The target is small ribosomal subunit protein bS6 from Ruminococcus.

Target sequence: MAKKQESYELMTVFSLKNGEEAVKELVEKFREKIASAATLDEVNEWGKRKLAYPINDEPDGYYTLYTFTSTPDVPAEVERVLNITDGVLRSLVTVK

Starting minibinder sequence: SMRREIKIKAFSLIQATKELAREAGSMPEKEVRALVRLHVEDGREIVLGLKRLLPPKLARSYMQNMEKAFKELLKEVPESKDLKEIIEFIKENQ

Predicted complex (target, then binder):
Amino acid sequence: MAKKQESYELMTVFSLKNGEEAVKELVEKFREKIASAATLDEVNEWGKRKLAYPINDEPDGYYTLYTFTSTPDVPAEVERVLNITDGVLRSLVTVK
Amino acid sequence: SMRREIKIKAFSLIQATKELAREAGSMPEKEVRALVRLHVEDGREIVLGLKRLLPPKLARSYMQNMEKAFKELLKEVPESKDLKEIIEFIKENQ
């Protein structure tokens, strides 16, 4: 492969409307998805936090930071899945 | 930690600015103008915080996403001097 490995961070905000169990399922869903295609370096659950900019009348969200090492196609595919997954309020991939 | 907090601030502003860009056409002009000013002022502080607190490569990655978000908003509010100025500020600080 011509593409180099990069270290990425994926910050996610999950909705709390469907309760704590639904959030845990989402956290695990994306842990598994990243781990299946990349080297998953760390998962930091920063937890429930007030949103500086509320969305859909939700005052809070559940923050999780995934750190992983992969080629660029991995974060692109993960973002694609995030964009179509119910319960994902916001997400952003950054490069370390 | 301060590193965690600046990441959250940048992330939150990026997403909210993209959201404002999508909603601007359906909002009163005065409300859009007030929100643009708020986002731009927050953006200046966040750029400086990113540079101070994060490794350069990661700070640039956040700033690139901020620049994209403000450019998307500028397409909806093309006359905004505030948006043109923050975009240039971000470019100068990368």

All structures and effects described here are computational predictions, and none rests on a binding measurement.

## Mutant 1: A16S

The replacement A16S, in helix 1 of the binder, leaves predicted binding unchanged. Serine rests against target Tyr53 as alanine does, and its hydroxyl appears to add nothing useful. The starting design remains the parent.

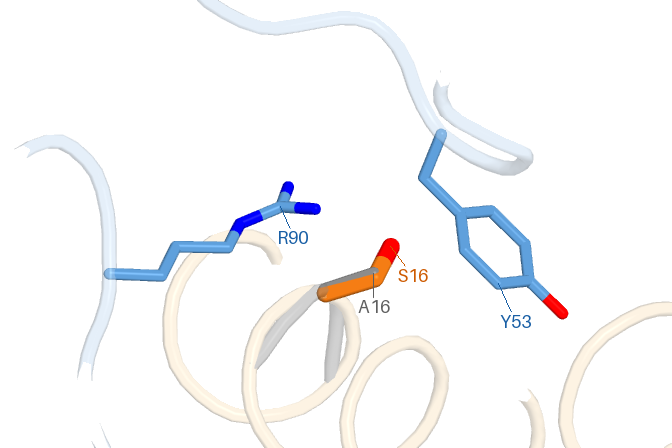
A16S near target Tyr53 and Arg90, with the old side chain in gray, the new one in orange and target residues in blue. These views use one predicted model apiece and draw its polar contacts as dashes; the discussion ignores those that don't recur across predictions.

## Mutant 2: Q15H

With Q15H in helix 1, predicted affinity increases greatly. Like glutamine, histidine lies against target Arg90 and hydrogen-bonds to the backbone of target Ser91. Its less flexible side chain may hold this arrangement more easily. Binder Leu58 also gains contact with target Glu9. This mutant becomes the parent.

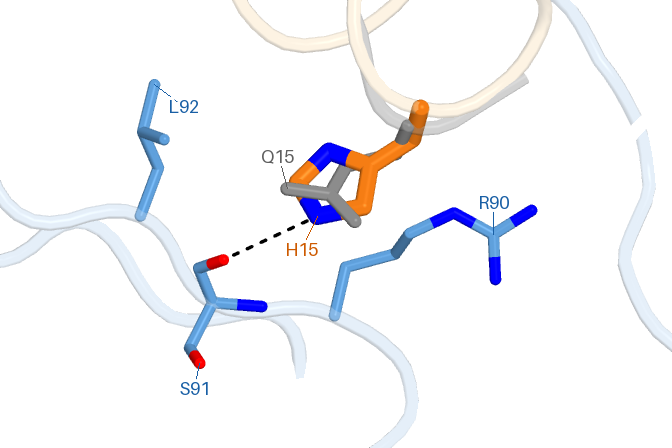
Q15H beside target Arg90, Ser91 and Leu92.

## Mutant 3: F11A

F11A, in helix 1, is predicted to destabilize the complex severely. The parent's phenylalanine sits among target Met11, Val13, Tyr63, Arg90, Ser91 and Leu92. A methyl group presumably leaves this largely nonpolar site unfilled, and the binder can no longer be placed reliably. Binder Phe11 is kept.

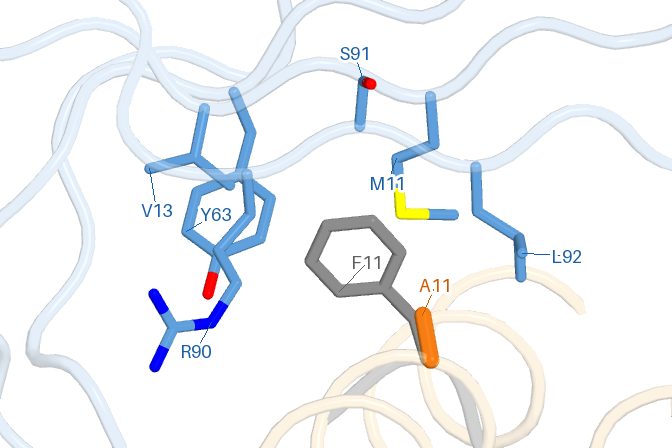
F11A overlaid on the parent's pose, among target residues including Met11, Val13 and Tyr63.

## Mutant 4: N65I

Predicted binding is reduced by N65I in helix 3. Both asparagine and isoleucine touch target Leu92, so the contacts do not explain the loss. A hydrophobic neighbour is evidently not enough to make a hydrophobic replacement favorable, and the parent is retained.

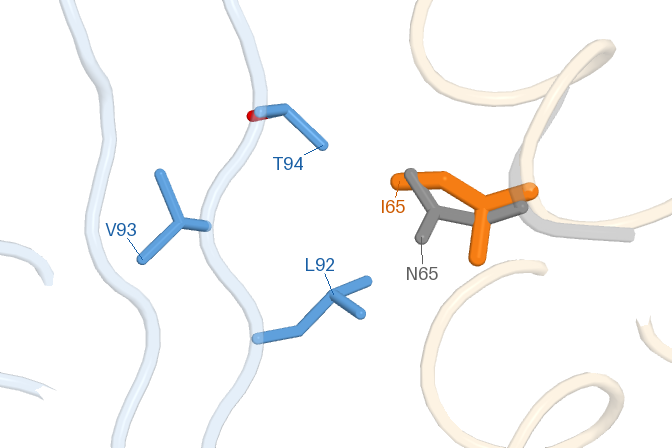
N65I next to target Leu92, Val93 and Thr94.

## Mutant 5: F11L and S61V

Combining F11L in helix 1 with S61V in helix 3 is predicted to impair binding severely. No dependable binding mode emerges. Leucine lacks the broad ring that meets target Met11, Val13 and Tyr63, while valine lacks the hydroxyl of binder Ser61, a residue that hydrogen-bonds to the backbone of target Val95. Either could be responsible, and neither is kept.

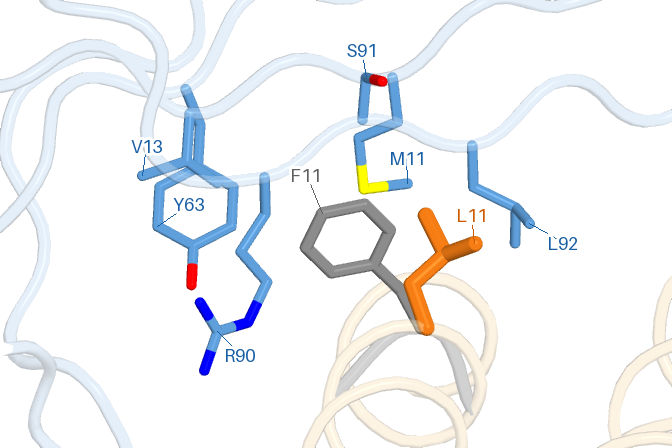
F11L superimposed on the parent's pose, with target residues including Met11, Tyr63 and Leu92.

## Mutant 6: E23V

Predicted binding is improved by E23V in helix 1. Neither side chain makes lasting contact with the target, and the salt bridge from binder Glu19 to target Arg90 disappears. The contacts offer no reason for the gain, though they suggest that this bridge is dispensable. E23V is carried forward.

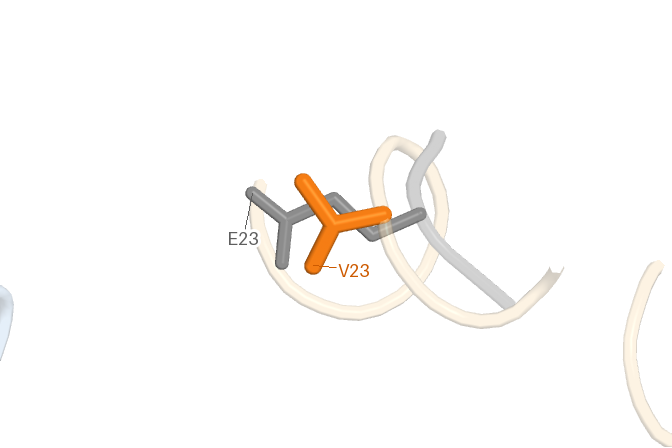
E23V, with no target residue near enough to be drawn.

## Mutant 7: F11N

On introducing F11N into helix 1, predicted affinity decreases sharply. The binder's position on the target becomes uncertain. A small polar amide is probably a poor substitute for an aromatic ring against target Met11, Val13 and Leu92, consistent with the need for nonpolar bulk suggested by F11A. The replacement is discarded.

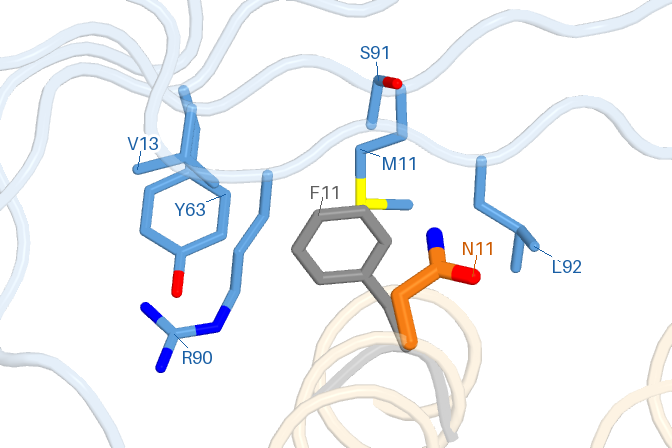
F11N laid onto the parent's pose, near target residues including Met11, Val13 and Leu92.

## Mutant 8: K7M and S61F

Together, K7M in helix 1 and S61F in helix 3 are predicted to destabilize the complex greatly. Methionine cannot form lysine's salt bridge with target Glu9, and phenylalanine may be too large for serine's place against target Thr94 and Val95. The mutant has no reliable bound structure, and the two effects cannot be separated. The parent stands.

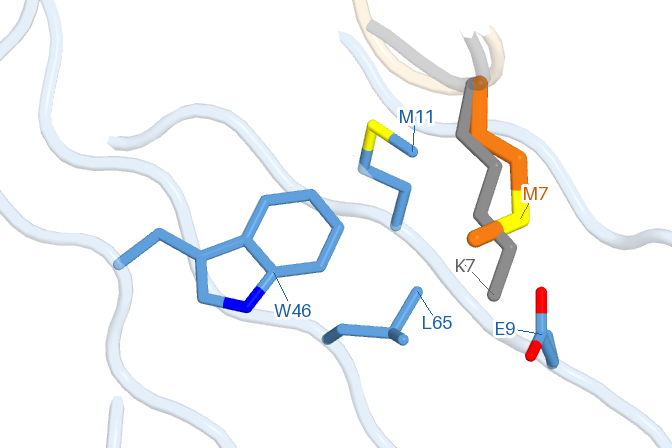
K7M placed on the parent's pose, with target Glu9, Met11, Trp46 and Leu65.

## Mutant 9: L58I

Predicted binding is greatly reduced by L58I in helix 3. Isoleucine keeps leucine's contacts with target Glu9 and Lys96 and adds target Val95, so no lost partner accounts for the result. Branching close to the backbone may suit the helix or the local packing less well. Binder Leu58 stays.

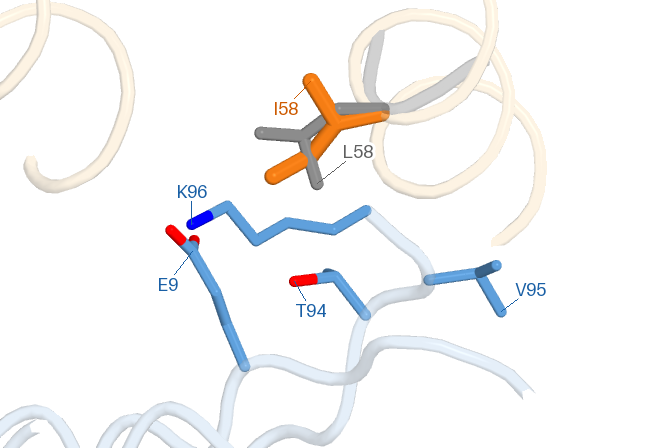
L58I alongside target Glu9, Thr94, Val95 and Lys96.

## Mutant 10: I8N

The helix 1 replacement I8N is predicted to impair binding strongly. Isoleucine nestles against target Trp46, Arg49 and Tyr63, whereas the mutant finds no well-defined placement. The two aromatic rings and the aliphatic part of the arginine probably need a nonpolar partner. Binder Ile8 is retained.

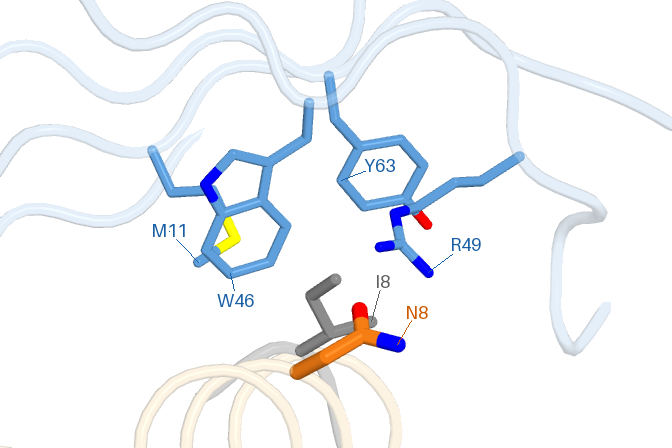
I8N amid target Met11, Trp46, Arg49 and Tyr63.

## Mutant 11: E5W

Predicted affinity decreases steeply with E5W in helix 1. Glutamate forms a salt bridge with target Arg49. Although tryptophan can stack on arginine, here it makes no persistent target contact, so the charge pair seems to be lost without compensation. The mutant is set aside.

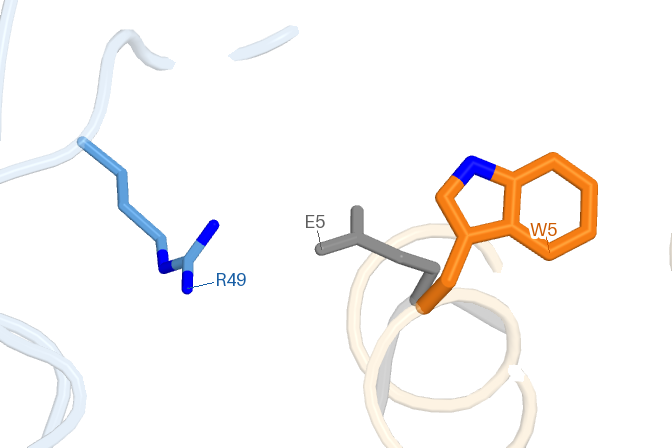
E5W and target Arg49.

## Mutant 12: E19K

E19K, in helix 1, is predicted to stabilize the complex. The glutamate has already lost its bridge to target Arg90 in this parent, and lysine likewise has no regular target partner. Longer-range electrostatics or an effect within the binder may contribute, but the contacts leave the cause open. This mutant is the new parent.

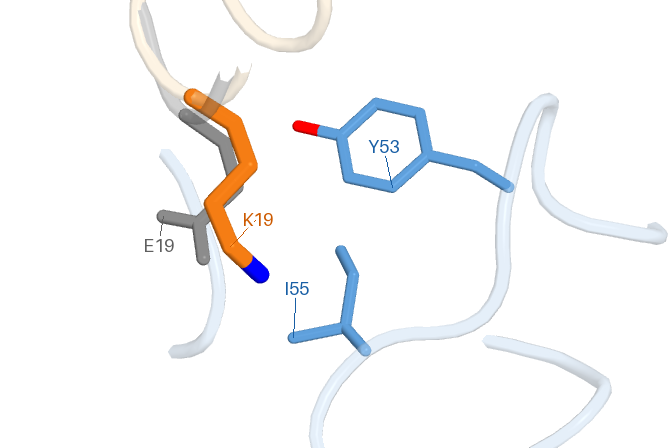
E19K with target Tyr53 and Ile55.

## Mutant 13: E5R

With E5R in helix 1, predicted binding is greatly reduced. The salt bridge to target Arg49 is lost, and the new arginine, which would tend to repel that residue, finds no stable target partner. Together with E5W, this points to a need for negative charge here. Binder Glu5 is kept.

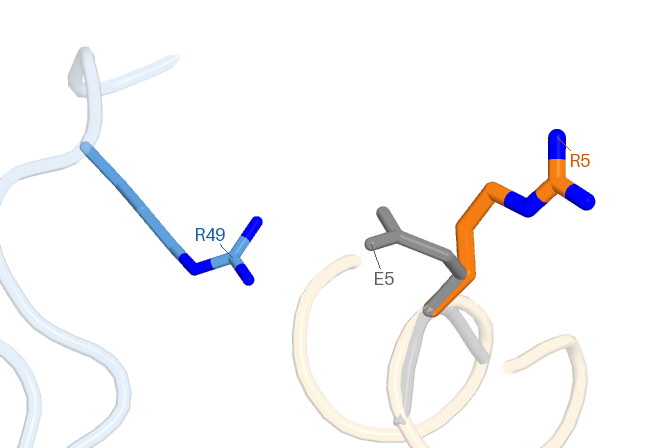
E5R shown with target Arg49.

## Mutant 14: L35F

Predicted binding is essentially unchanged by L35F in helix 2. Unlike leucine, phenylalanine reaches target Pro54 and Ile55. Binder Leu13 and Leu20 also gain contact with target Tyr53 and Ile55, respectively, and binder Arg4 is no longer close to the like charge of target Arg49. The broader interface brings no net predicted benefit, and L35F is not adopted.

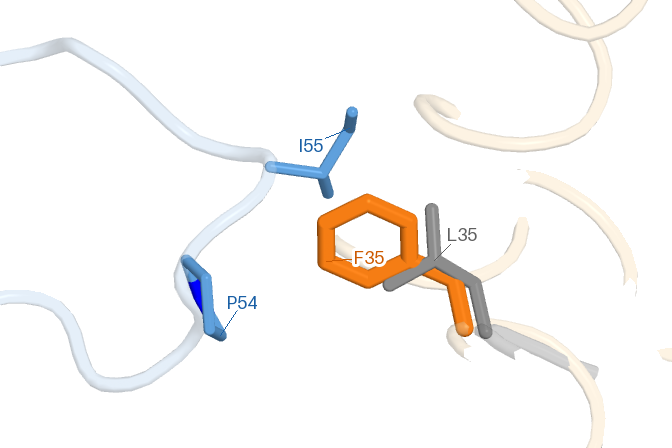
L35F beside target Pro54 and Ile55.

## Mutant 15: H15N

H15N in helix 1 is predicted to destabilize the complex substantially. Asparagine still touches target Arg90 but loses the hydrogen bond to the backbone of target Ser91. Glutamine and histidine both make that bond, so asparagine is probably too short. Binder Lys57 also ceases to lie near the like-charged target Lys4, which evidently does not compensate. Binder His15 remains.

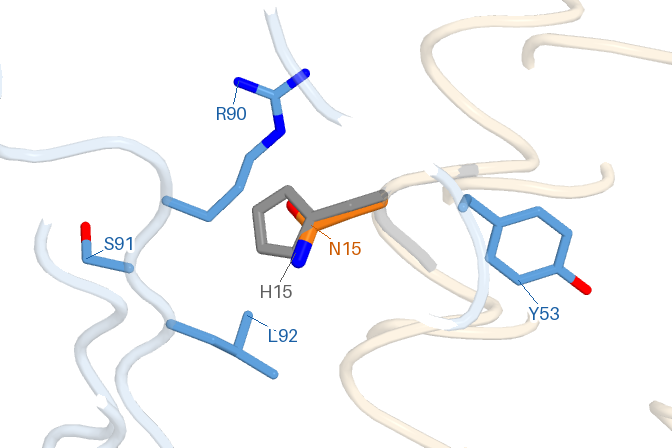
H15N near target Tyr53, Arg90, Ser91 and Leu92.

## Mutant 16: L35A and N65H

Predicted affinity increases when L35A in helix 2 is paired with N65H in helix 3. Histidine preserves the contact with target Leu92 and adds a hydrogen bond to the backbone of target Val93, while binder Ile14 now meets target Leu92. Neither leucine nor alanine at binder position 35 engages the target consistently. The new bond is a plausible cause, but neither replacement is tested alone. Both enter the parent.

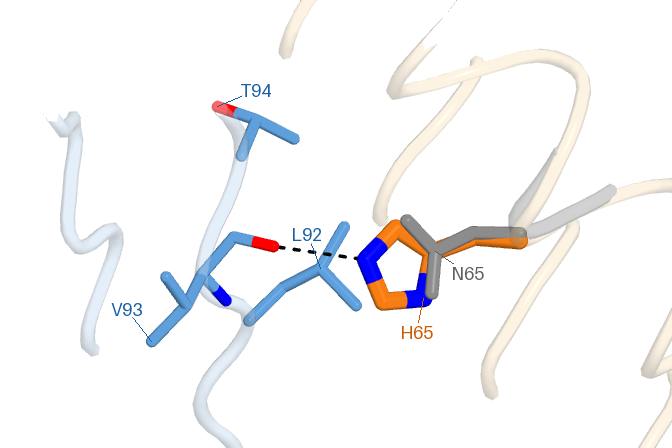
N65H alongside target Leu92, Val93 and Thr94.

## Mutant 17: K9M

K9M, in helix 1, leaves predicted affinity about the same. Neither lysine nor methionine has a sustained contact with the target, which may be why removing the charge matters little. The parent keeps Lys9.

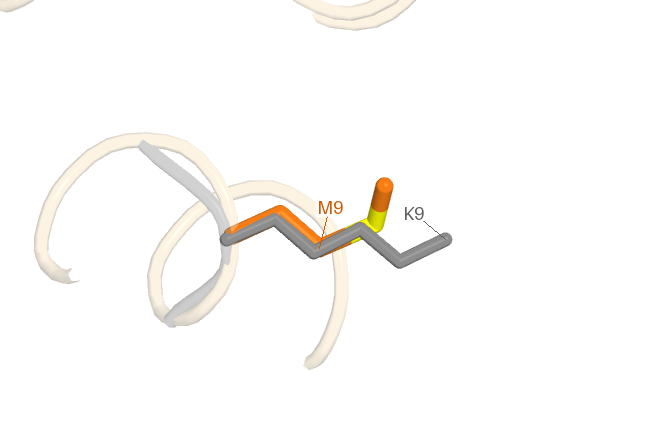
K9M, with no target residue within drawing range.

## Mutant 18: D42F and S61M

The combination of D42F in helix 2 and S61M in helix 3 is predicted to impair binding severely. The modelled binder has no trustworthy placement. Phenylalanine cannot reproduce aspartate's hydrogen bond to target Tyr53, and methionine may crowd the spot where serine bonds to the backbone of target Val95. Their separate contributions are unknown, and both are dropped.

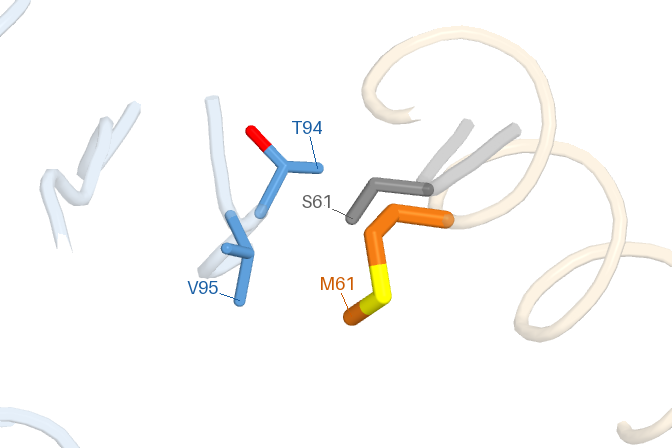
S61M next to target Thr94 and Val95.

## Mutant 19: S12I

With S12I in helix 1, predicted binding is effectively unchanged. Serine rests on target Tyr53, whereas isoleucine only grazes target Ala52 and Tyr63. The position appears to tolerate the larger side chain without profiting from it, and the parent is retained.

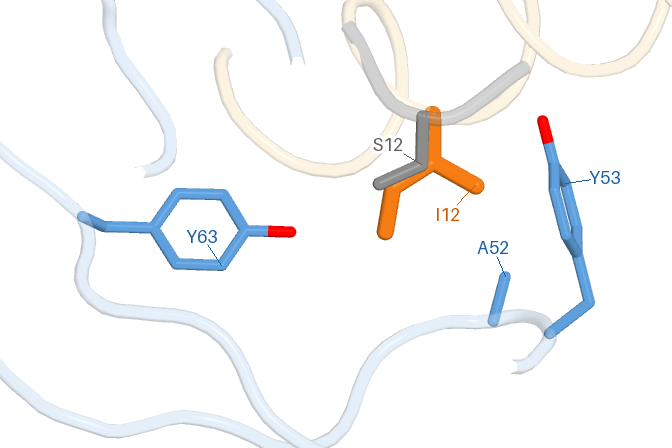
S12I near target Ala52, Tyr53 and Tyr63.

## Final design and target preferences

The best design overall is mutant 16, which carries Q15H, E19K, E23V, L35A and N65H. Its predicted binding is greatly improved over the starting design, and its interface is modelled with confidence.

Final sequence: SMRREIKIKAFSLIHATKKLARVAGSMPEKEVRAAVRLHVEDGREIVLGLKRLLPPKLARSYMQHMEKAFKELLKEVPESKDLKEIIEFIKENQ

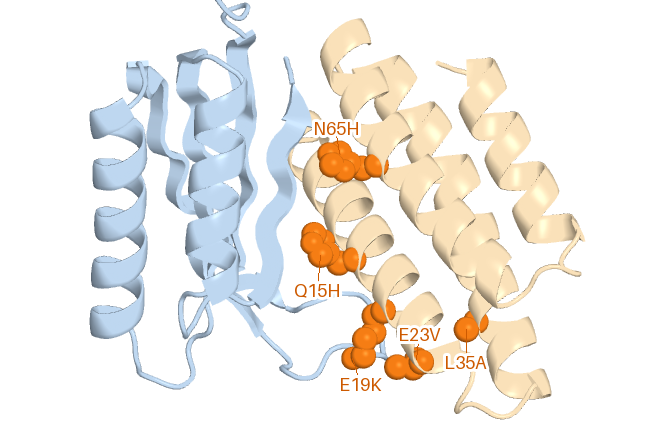
The whole final complex, with the target in pale blue, the binder in pale orange and side chains that differ from the start as orange spheres.

The predictions favor a binder with hydrophobic anchors on the target's strands: a large aromatic Phe11 against target Met11, Val13, Tyr63 and Leu92, and a nonpolar Ile8 against target Trp46, Arg49 and Tyr63. They also favor an acidic residue at binder position 5, opposite target Arg49, and leucine over isoleucine at binder position 58.

Hydrogen bonds to the target's backbone complement this packing, with binder His15, Ser61 and His65 reaching target Ser91, Val95 and Val93, respectively. The evidence is clearest for His15. His65 arrives only in a double mutant, and the case for keeping binder Ser61, Lys7 and Asp42 likewise rests on paired replacements.

In the binder, the predictions argue against small or polar residues at position 11, a polar amide at 8, a shorter side chain at 15, loss of the negative charge at 5 and isoleucine at 65. They favor Lys19 and Val23 despite their lack of stable target contacts, yet do not reward extra packing against target Pro54 and Ile55, so a larger interface alone is a poor guide to predicted affinity.